# A helical minibinder against a Legionella methyltransferase domain

A phenylalanine stands next to a histidine in a loop of the target, offering a binder an aromatic surface with a hydrogen-bonding partner beside it. The target is a Legionella protein containing a methylated-DNA-[protein]-cysteine S-methyltransferase DNA binding domain, and the sequence here may cover just one domain. All structures and binding outcomes below are predictions, with no experimental measurement behind them.

Target sequence: MKINSLAKPIVSVFTTPWGRLQVKYDEHFVYCAHFTQNAGIAVKHALTNLIHSELTAYIANPHHRFQLPLKPQGSPFLQKVLNALLVIPVGRTLTYGELALKIQSSPRAVGQACKRNPLALFIPCHRIVGKNDLGGYMGSPAALTYKAALLAHECK

Starting design, a 65-residue minibinder: MKEIIQELKKQIVGLFQIYHKLHEMEEKAGGKERREIQRMMRKVSRVKRALLDAFDEAQEIEANN

This is the structural model for those sequences.
Amino acid sequence: MKINSLAKPIVSVFTTPWGRLQVKYDEHFVYCAHFTQNAGIAVKHALTNLIHSELTAYIANPHHRFQLPLKPQGSPFLQKVLNALLVIPVGRTLTYGELALKIQSSPRAVGQACKRNPLALFIPCHRIVGKNDLGGYMGSPAALTYKAALLAHECK
Amino acid sequence: MKEIIQELKKQIVGLFQIYHKLHEMEEKAGGKERREIQRMMRKVSRVKRALLDAFDEAQEIEANN
């Protein structure tokens, strides 16, 4: 049987209780995810049902750890920050400073990297907060509603 | 089917990990070595697709029960 090697990355929109999640993926990797107000559908594709299944599991159980083939693109420093985010447990947070200490960086550099996280939700930058506030999310003040909702879900 | 779905997901995740590692190796390789890695990636992709098809079928069966 010939493998269909002509598959190109596609974009689907998945519904969650916190908002619509736009996800870019192909048959091998998940590249991007962000919350959006744009309408859309989940397109039938090789990974679509797996992505839906993983979202459903996290919705039902905040301690579910996503098992998806993530391939975030970006600088070596961005990759370092994203890898450090992945080890923050559900229900826990770190400050920008605390993460910065762990990876021998600065809070400002960590904050900039978090803004550029290509895989919102799946790579948990919502678990990084400011000392006295939530900090940012997705580089947008309007997106803080998503961050607050995700943190509330994870405290259950 | 719930237990079967979970086991299939476990196997699929394992194949994604193998594919990801092969992809990293392919990016660093050239010439004959790269072509050998690409051939292995195609073989892993066929197994992965078969498991994804089974996963989809199992989910459809469960949803109808």

That loop holds the target's E27, H28 and F29. The site also takes in A46, a helix bearing L47, N49, L50, S53 and E54, and a loop running from Q67 to K71. The binder meets it with two helices. Each step makes substitutions in the incumbent, the best design so far, and is compared with it.

## The middle of helix 1 and the loop at E27

Step 1 tests F16M+R42N against the starting design, and its predicted binding is better. On helix 1, the binder's F16 rests against the target's L47, L50 and P69. M16 keeps L50 and P69 and exchanges L47 for L68, perhaps because a flexible chain follows this nonpolar surface more easily than a ring. Position 42 has no lasting contact before or after, though its contribution is not isolated. Both substitutions carry forward.

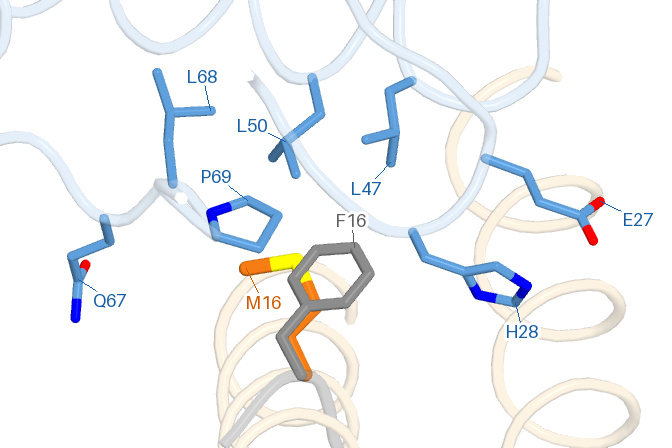
F16M among target L47, L50, L68 and P69, with the old side chain gray, the new one orange and target residues blue. Throughout, dashed lines are the polar contacts of just the one model drawn; the discussion ignores those that don't recur across predictions.

In step 2, M16T leaves a modelled interface that is plausibly much less stable. The methionine reaches the target's L50, L68 and P69, whereas the threonine variant cannot be placed with confidence. A short, branched, partly polar side chain probably fails to fill that space.

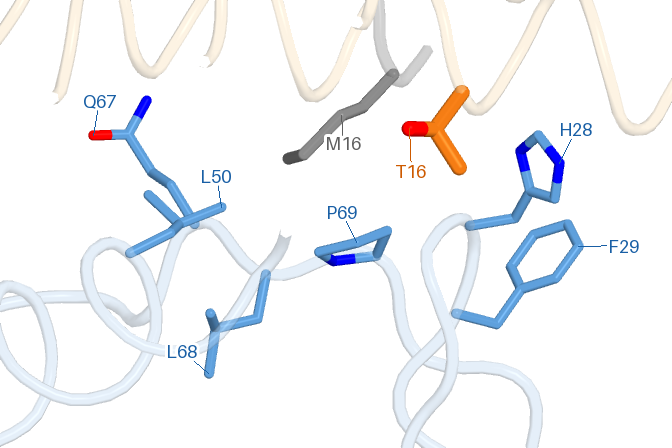
M16T with target L50, L68 and P69.

Step 3 makes R49V on helix 2, and the variant is predicted to bind less strongly. The arginine forms a salt bridge with the target's E27, while valine has no steady partner. The cost could lie in the lost bridge or in valine's poor fit to a helix, and this step cannot separate them.

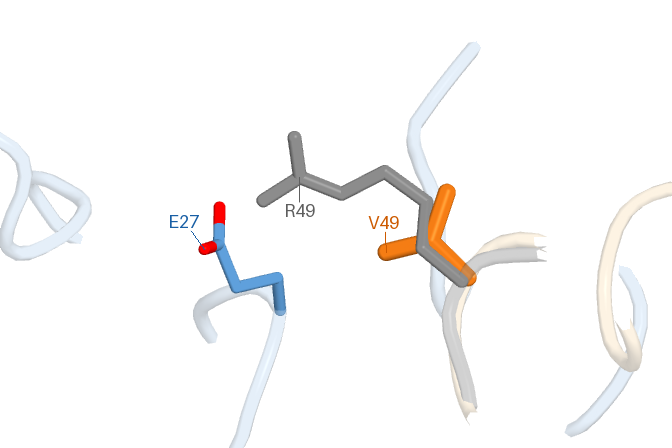
R49V with target E27.

With H23D in step 4, predicted affinity rises above the incumbent's. The binder's H23 lies against the target's F29. Aspartate keeps that contact and adds a salt bridge to the target's K71, which already pairs with the binder's own E27. Extra negative charge beside this lysine is the likely benefit, and D23 joins the incumbent.

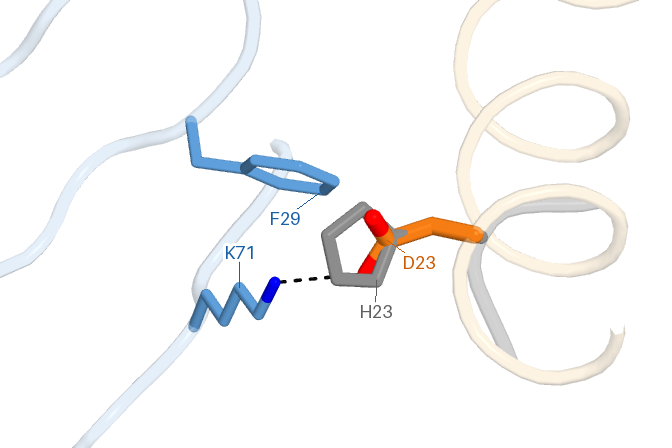
H23D with target F29 and K71.

Step 5 tests M16W+H20M, and predicted binding is far worse. In the incumbent, M16 touches the target's L50 and P69, and H20 touches F29. The variant has no reliable placement. Tryptophan may be too bulky here, but the loss of the H20 ring could also matter.

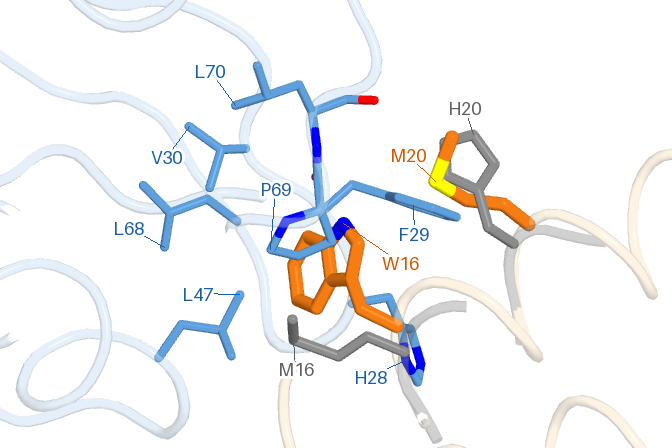
M16W+H20M laid onto the earlier design's pose, with target H28, F29, L68 and P69.

After K48D+R49K in step 6, the modelled interface is plausibly far less stable. The binder's K48 hydrogen-bonds to the target's H28 and to the backbone of its E27, while R49 pairs with that glutamate's side chain. No dependable binding arrangement emerges for the variant. Lysine preserves the charge at 49, so suspicion falls on the short, negative D48 near an acidic residue, although neither substitution is tested alone.

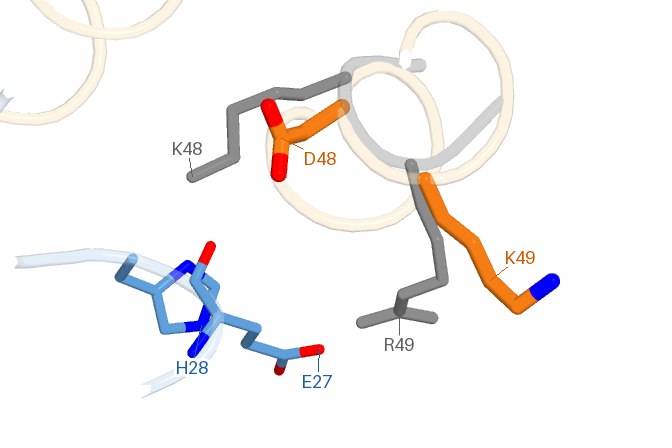
K48D+R49K laid onto the earlier design's pose, with target E27 and H28.

## The edges near L50, E54 and K71

Step 7 makes I12V+Q59N, and the variant is expected to bind about as strongly as the incumbent. Both isoleucine and valine at 12 only graze the target's L50. Q59 brushes its N49 and S53, and the shorter asparagine has no steady contact. These marginal contacts seem to contribute little, and the incumbent stays.

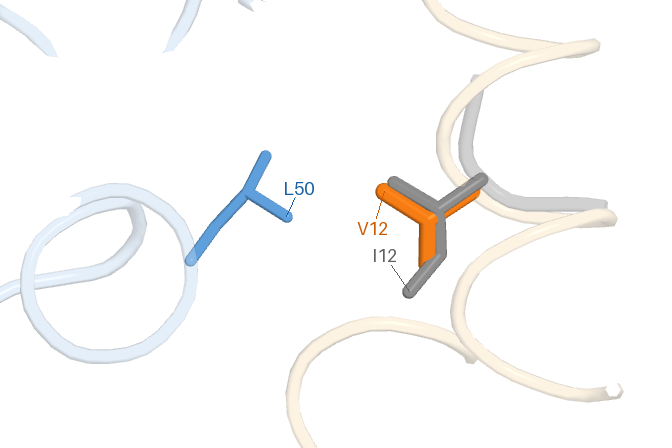
I12V with target L50.

With D23E in step 8, predicted affinity stays roughly level. Glutamate keeps the salt bridge to the target's K71 but leaves F29. Elsewhere, the binder's K9, V13 and M16 gain packing on the target's E54, L68 and H28, respectively. M16 loses L50, the binder's E27 loses its bridge to K71, and K48 loses its hydrogen bond to H28. The changes apparently balance, and D23 is retained.

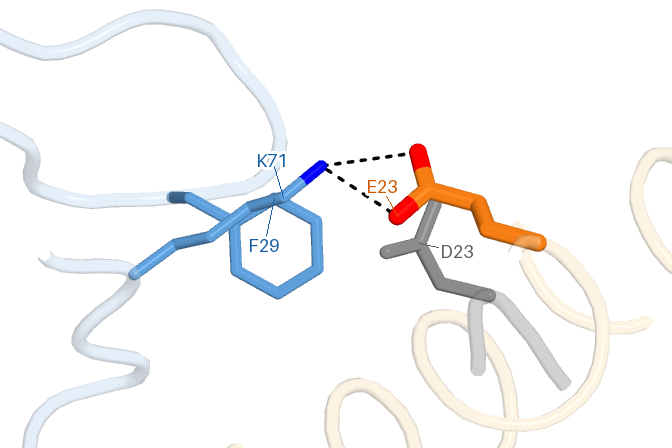
D23E with target F29 and K71.

Step 9 tests K9H, and predicted binding is worse. The lysine on helix 1 lies along the target's L50, hydrogen-bonds to S53 and forms a salt bridge with E54. Histidine manages a hydrogen bond to E54 and leans on Q67. Shorter and mostly neutral, it probably cannot replace lysine's combination of a nonpolar stem and a charged tip.

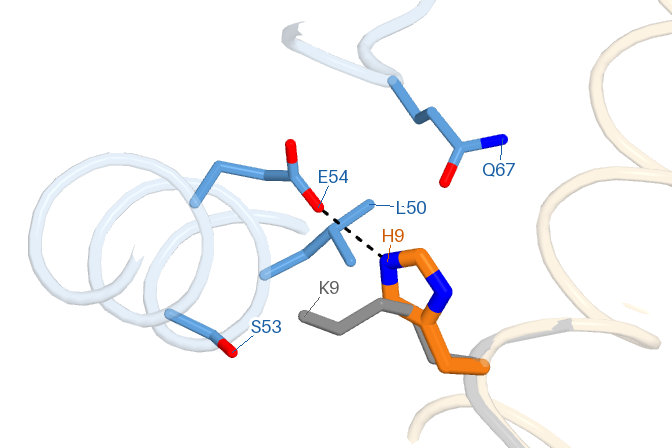
K9H with target L50, S53, E54 and Q67.

After D23H+Q59T in step 10, the modelled interface is plausibly less stable. The restored histidine touches the target's F29 and K71 but makes no salt bridge, and T59 merely skims N49. Since this reverses step 4, the missing negative charge is the likelier cause.

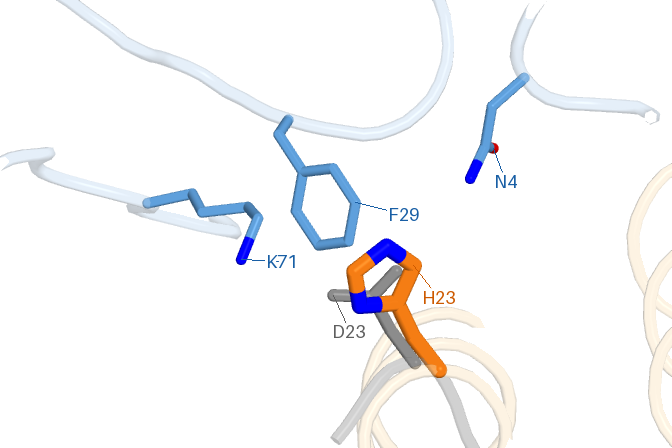
D23H with target F29 and K71.

## Helix 2 along A46 to S53

Step 11 makes R49Y+F55W, and the variant is predicted to bind about as strongly as before. Tyrosine trades the salt bridge with the target's E27 for packing on E27 and A46. Tryptophan keeps the phenylalanine's contacts with the target's N49 and L50 and extends to S53, while the binder's L52 loses L47. Added surface may offset the losses, but neither substitution is kept.

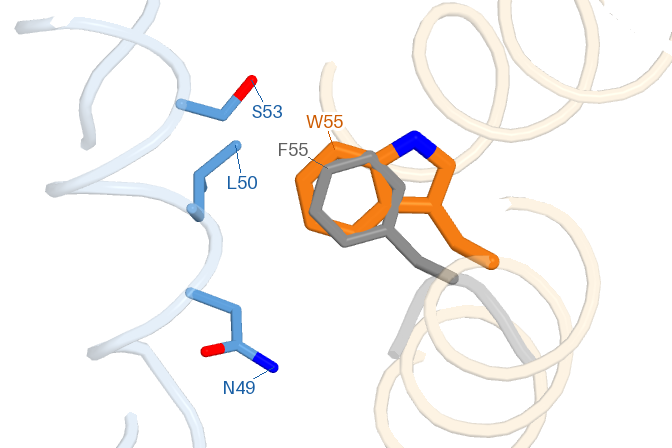
F55W with target N49, L50 and S53.

With L52E+D56Q in step 12, predicted affinity sinks far below the incumbent's. The binder's L52 sits on the target's A46 and L47, and D56 both touches and hydrogen-bonds to N49. The variant finds no convincing position on the target. Placing a carboxylate against nonpolar side chains is probably costly, though D56Q may share the blame.

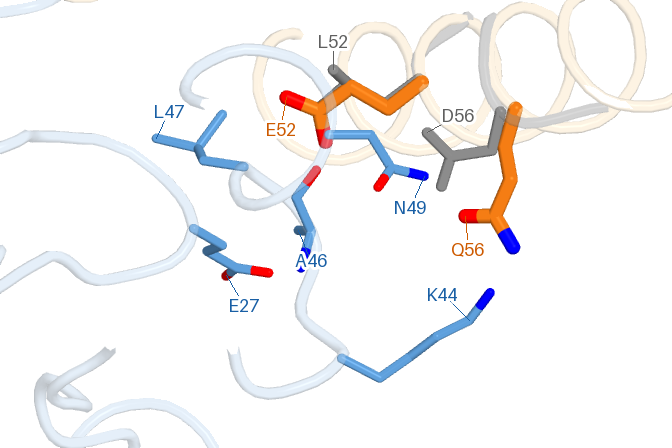
L52E+D56Q laid onto the earlier design's pose, with target A46, L47 and N49.

## Helix 1 between the loops at Q67 and H28

Step 13 tests M16Q, and predicted binding is far worse. Methionine's packing on the target's L50 and P69 gives way to a hydrogen bond with the backbone of L68. The binder shifts, V13 loses Q67, and K48 loses its bond to H28. Glutamine is about as long as methionine, which suggests that this position needs nonpolar character as well as reach.

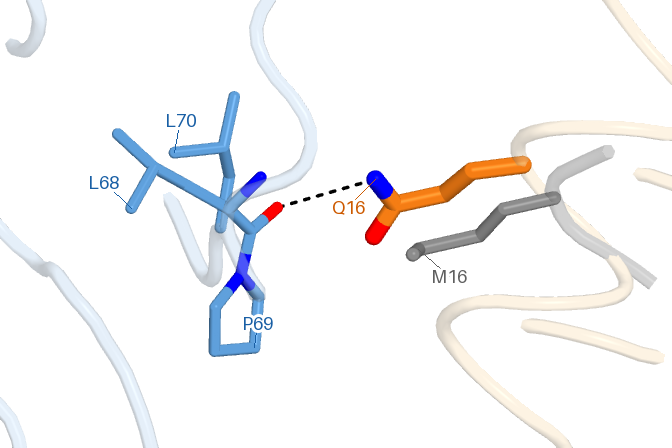
M16Q with the old binder laid onto the new pose, beside target L68, P69 and L70.

After Y19Q+H20N in step 14, the modelled interface is plausibly much less stable. The binder's Y19 hydrogen-bonds to the target's H28 and lies against H28 and F29, with H20 also on F29. With amides replacing both rings, the binder's placement becomes uncertain. The target's aromatic pair probably needs a broad surface opposite it.

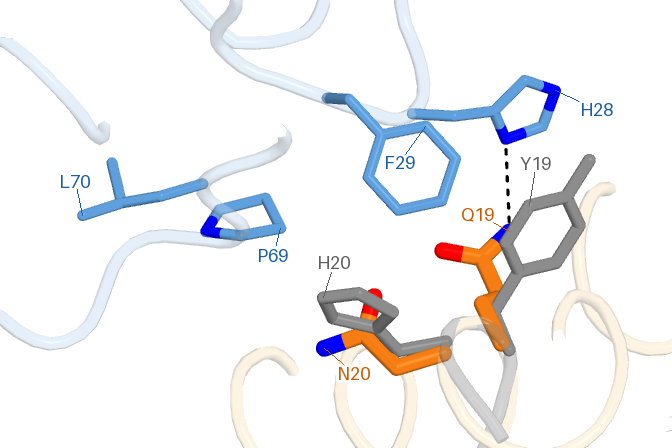
Y19Q+H20N with target H28 and F29.

Step 15 makes V13W+Q59G, and the variant is predicted to bind much more strongly. Valine touches only the target's Q67, whereas tryptophan covers Q67 and L68. Glycine gives up the faint contacts of Q59, and the binder's L52 loses A46. The larger ring's coverage of the loop is the most plausible source of the gain, but no variant isolates it. Both substitutions enter the incumbent.

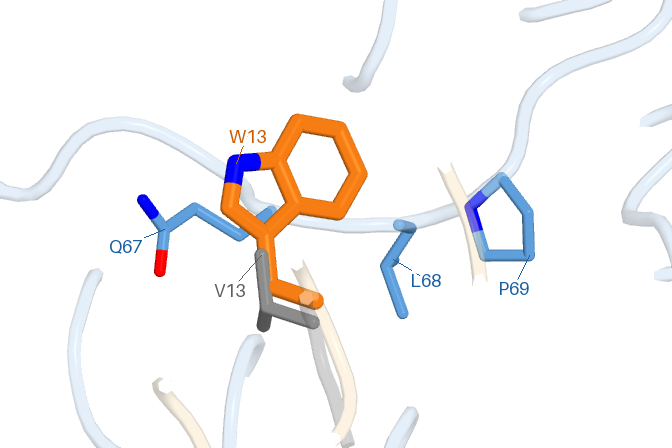
V13W with target Q67, L68 and P69.

## Both helices around E27, H28 and F29

With Y19T+S45H in step 16, predicted affinity falls far below the incumbent's. Threonine holds none of the tyrosine's contacts with the target's H28 and F29. On helix 2, S45 barely reaches the target's E27 and H28, while histidine packs on I3 and H28 and hydrogen-bonds to H28. K48 loses its own bond to H28. The new contacts apparently cannot make up for those removed.

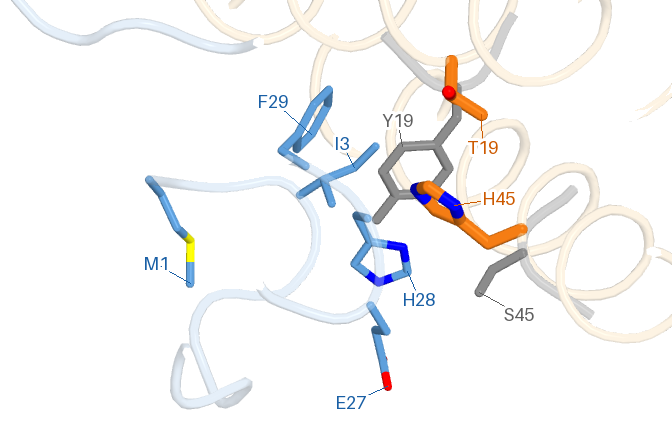
Y19T+S45H with target I3, E27, H28 and F29.

Step 17 tests S45Y, and predicted binding is worse. The tyrosine spreads over the target's I3, E27 and H28, but the binder's K48 loses its hydrogen bond to H28 and R49 loses its salt bridge. As in step 16, a ring at 45 seems to gain contact by crowding its neighbours.

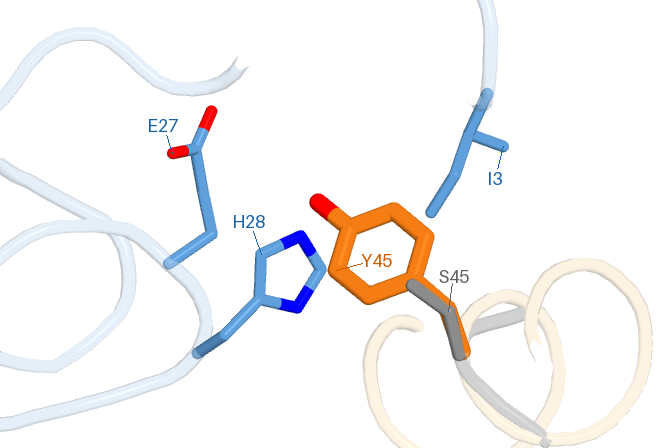
S45Y with target I3, E27 and H28.

After R49A in step 18, the modelled interface is plausibly about as stable as before, and the incumbent keeps R49. Alanine gives up the salt bridge to the target's E27 and makes no lasting contact, just like valine in step 3. The contacts therefore do not explain the differing outcomes. Alanine's greater helix propensity might, as might the changes to the incumbent since then.

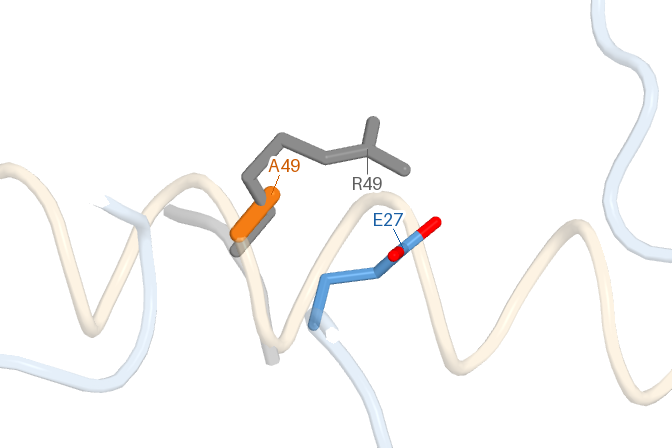
R49A with target E27.

Step 19 makes Y19F+D56S, and the variant is expected to bind much less strongly. Phenylalanine still rests on the target's H28 and F29 but lacks the hydroxyl that bonds to H28. Serine keeps a hydrogen bond to N49 but loses the aspartate's packing there. The missing hydroxyl is a plausible cause, though both changes may contribute.

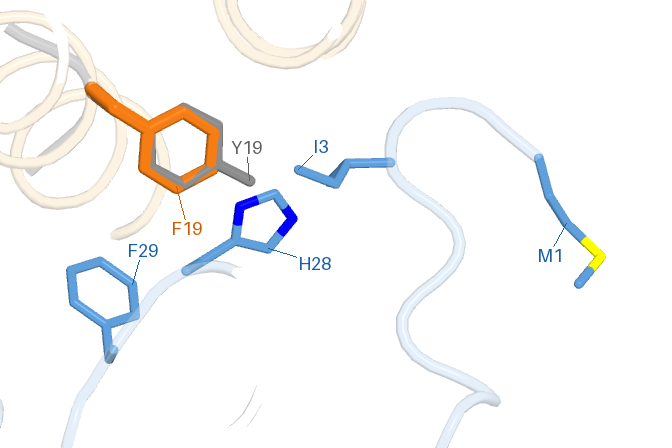
Y19F with target H28 and F29.

## The whole interface

The best design is the incumbent from step 15, carrying V13W, F16M, H23D, R42N and Q59G. Its predicted binding is far better than that of the starting design, and its interface is modelled with confidence.

Final design: MKEIIQELKKQIWGLMQIYHKLDEMEEKAGGKERREIQRMMNKVSRVKRALLDAFDEAGEIEANN

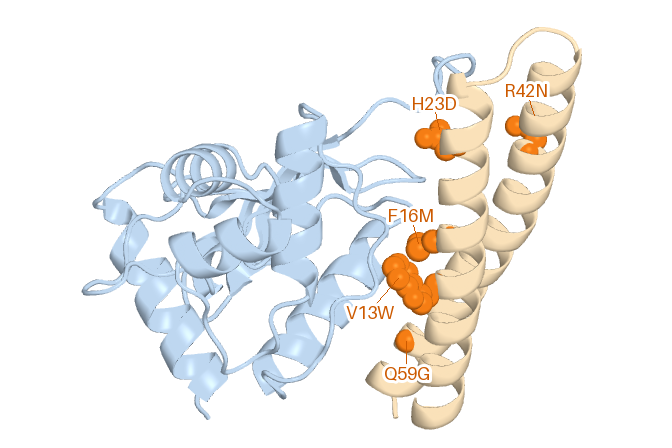
The whole final complex, with the target pale blue, the binder pale orange and the side chains that differ from the start as orange spheres.

The predictions favor a nonpolar centre on helix 1: a flexible methionine at 16 against the target's L50 and P69, and a large ring at 13 over Q67 and L68. They favor keeping the binder's Y19, hydroxyl included, and H20 against the H28 and F29 pair. At the edges they favor complementary charge, with lysine at 9 for the target's E54 and either acid at 23 for K71.

On helix 2, the favored design has K48 bonding to the target's H28, a nonpolar L52 on L47 and L50, an aromatic residue at 55 on N49 and L50, and D56 against N49. The evidence for these positions, as for 13, 19 and 20, comes from paired substitutions and is less certain. Positions 12 and 59 appear tolerant, and the salt bridge from 49 appears dispensable.

The predictions count against polar residues at 16, histidine at 9, rings at 45 and valine at 49. More tentatively, they also disfavor tryptophan at 16, acids at 48 or 52, and any replacement of Y19 that gives up its hydrogen bond to the target's H28.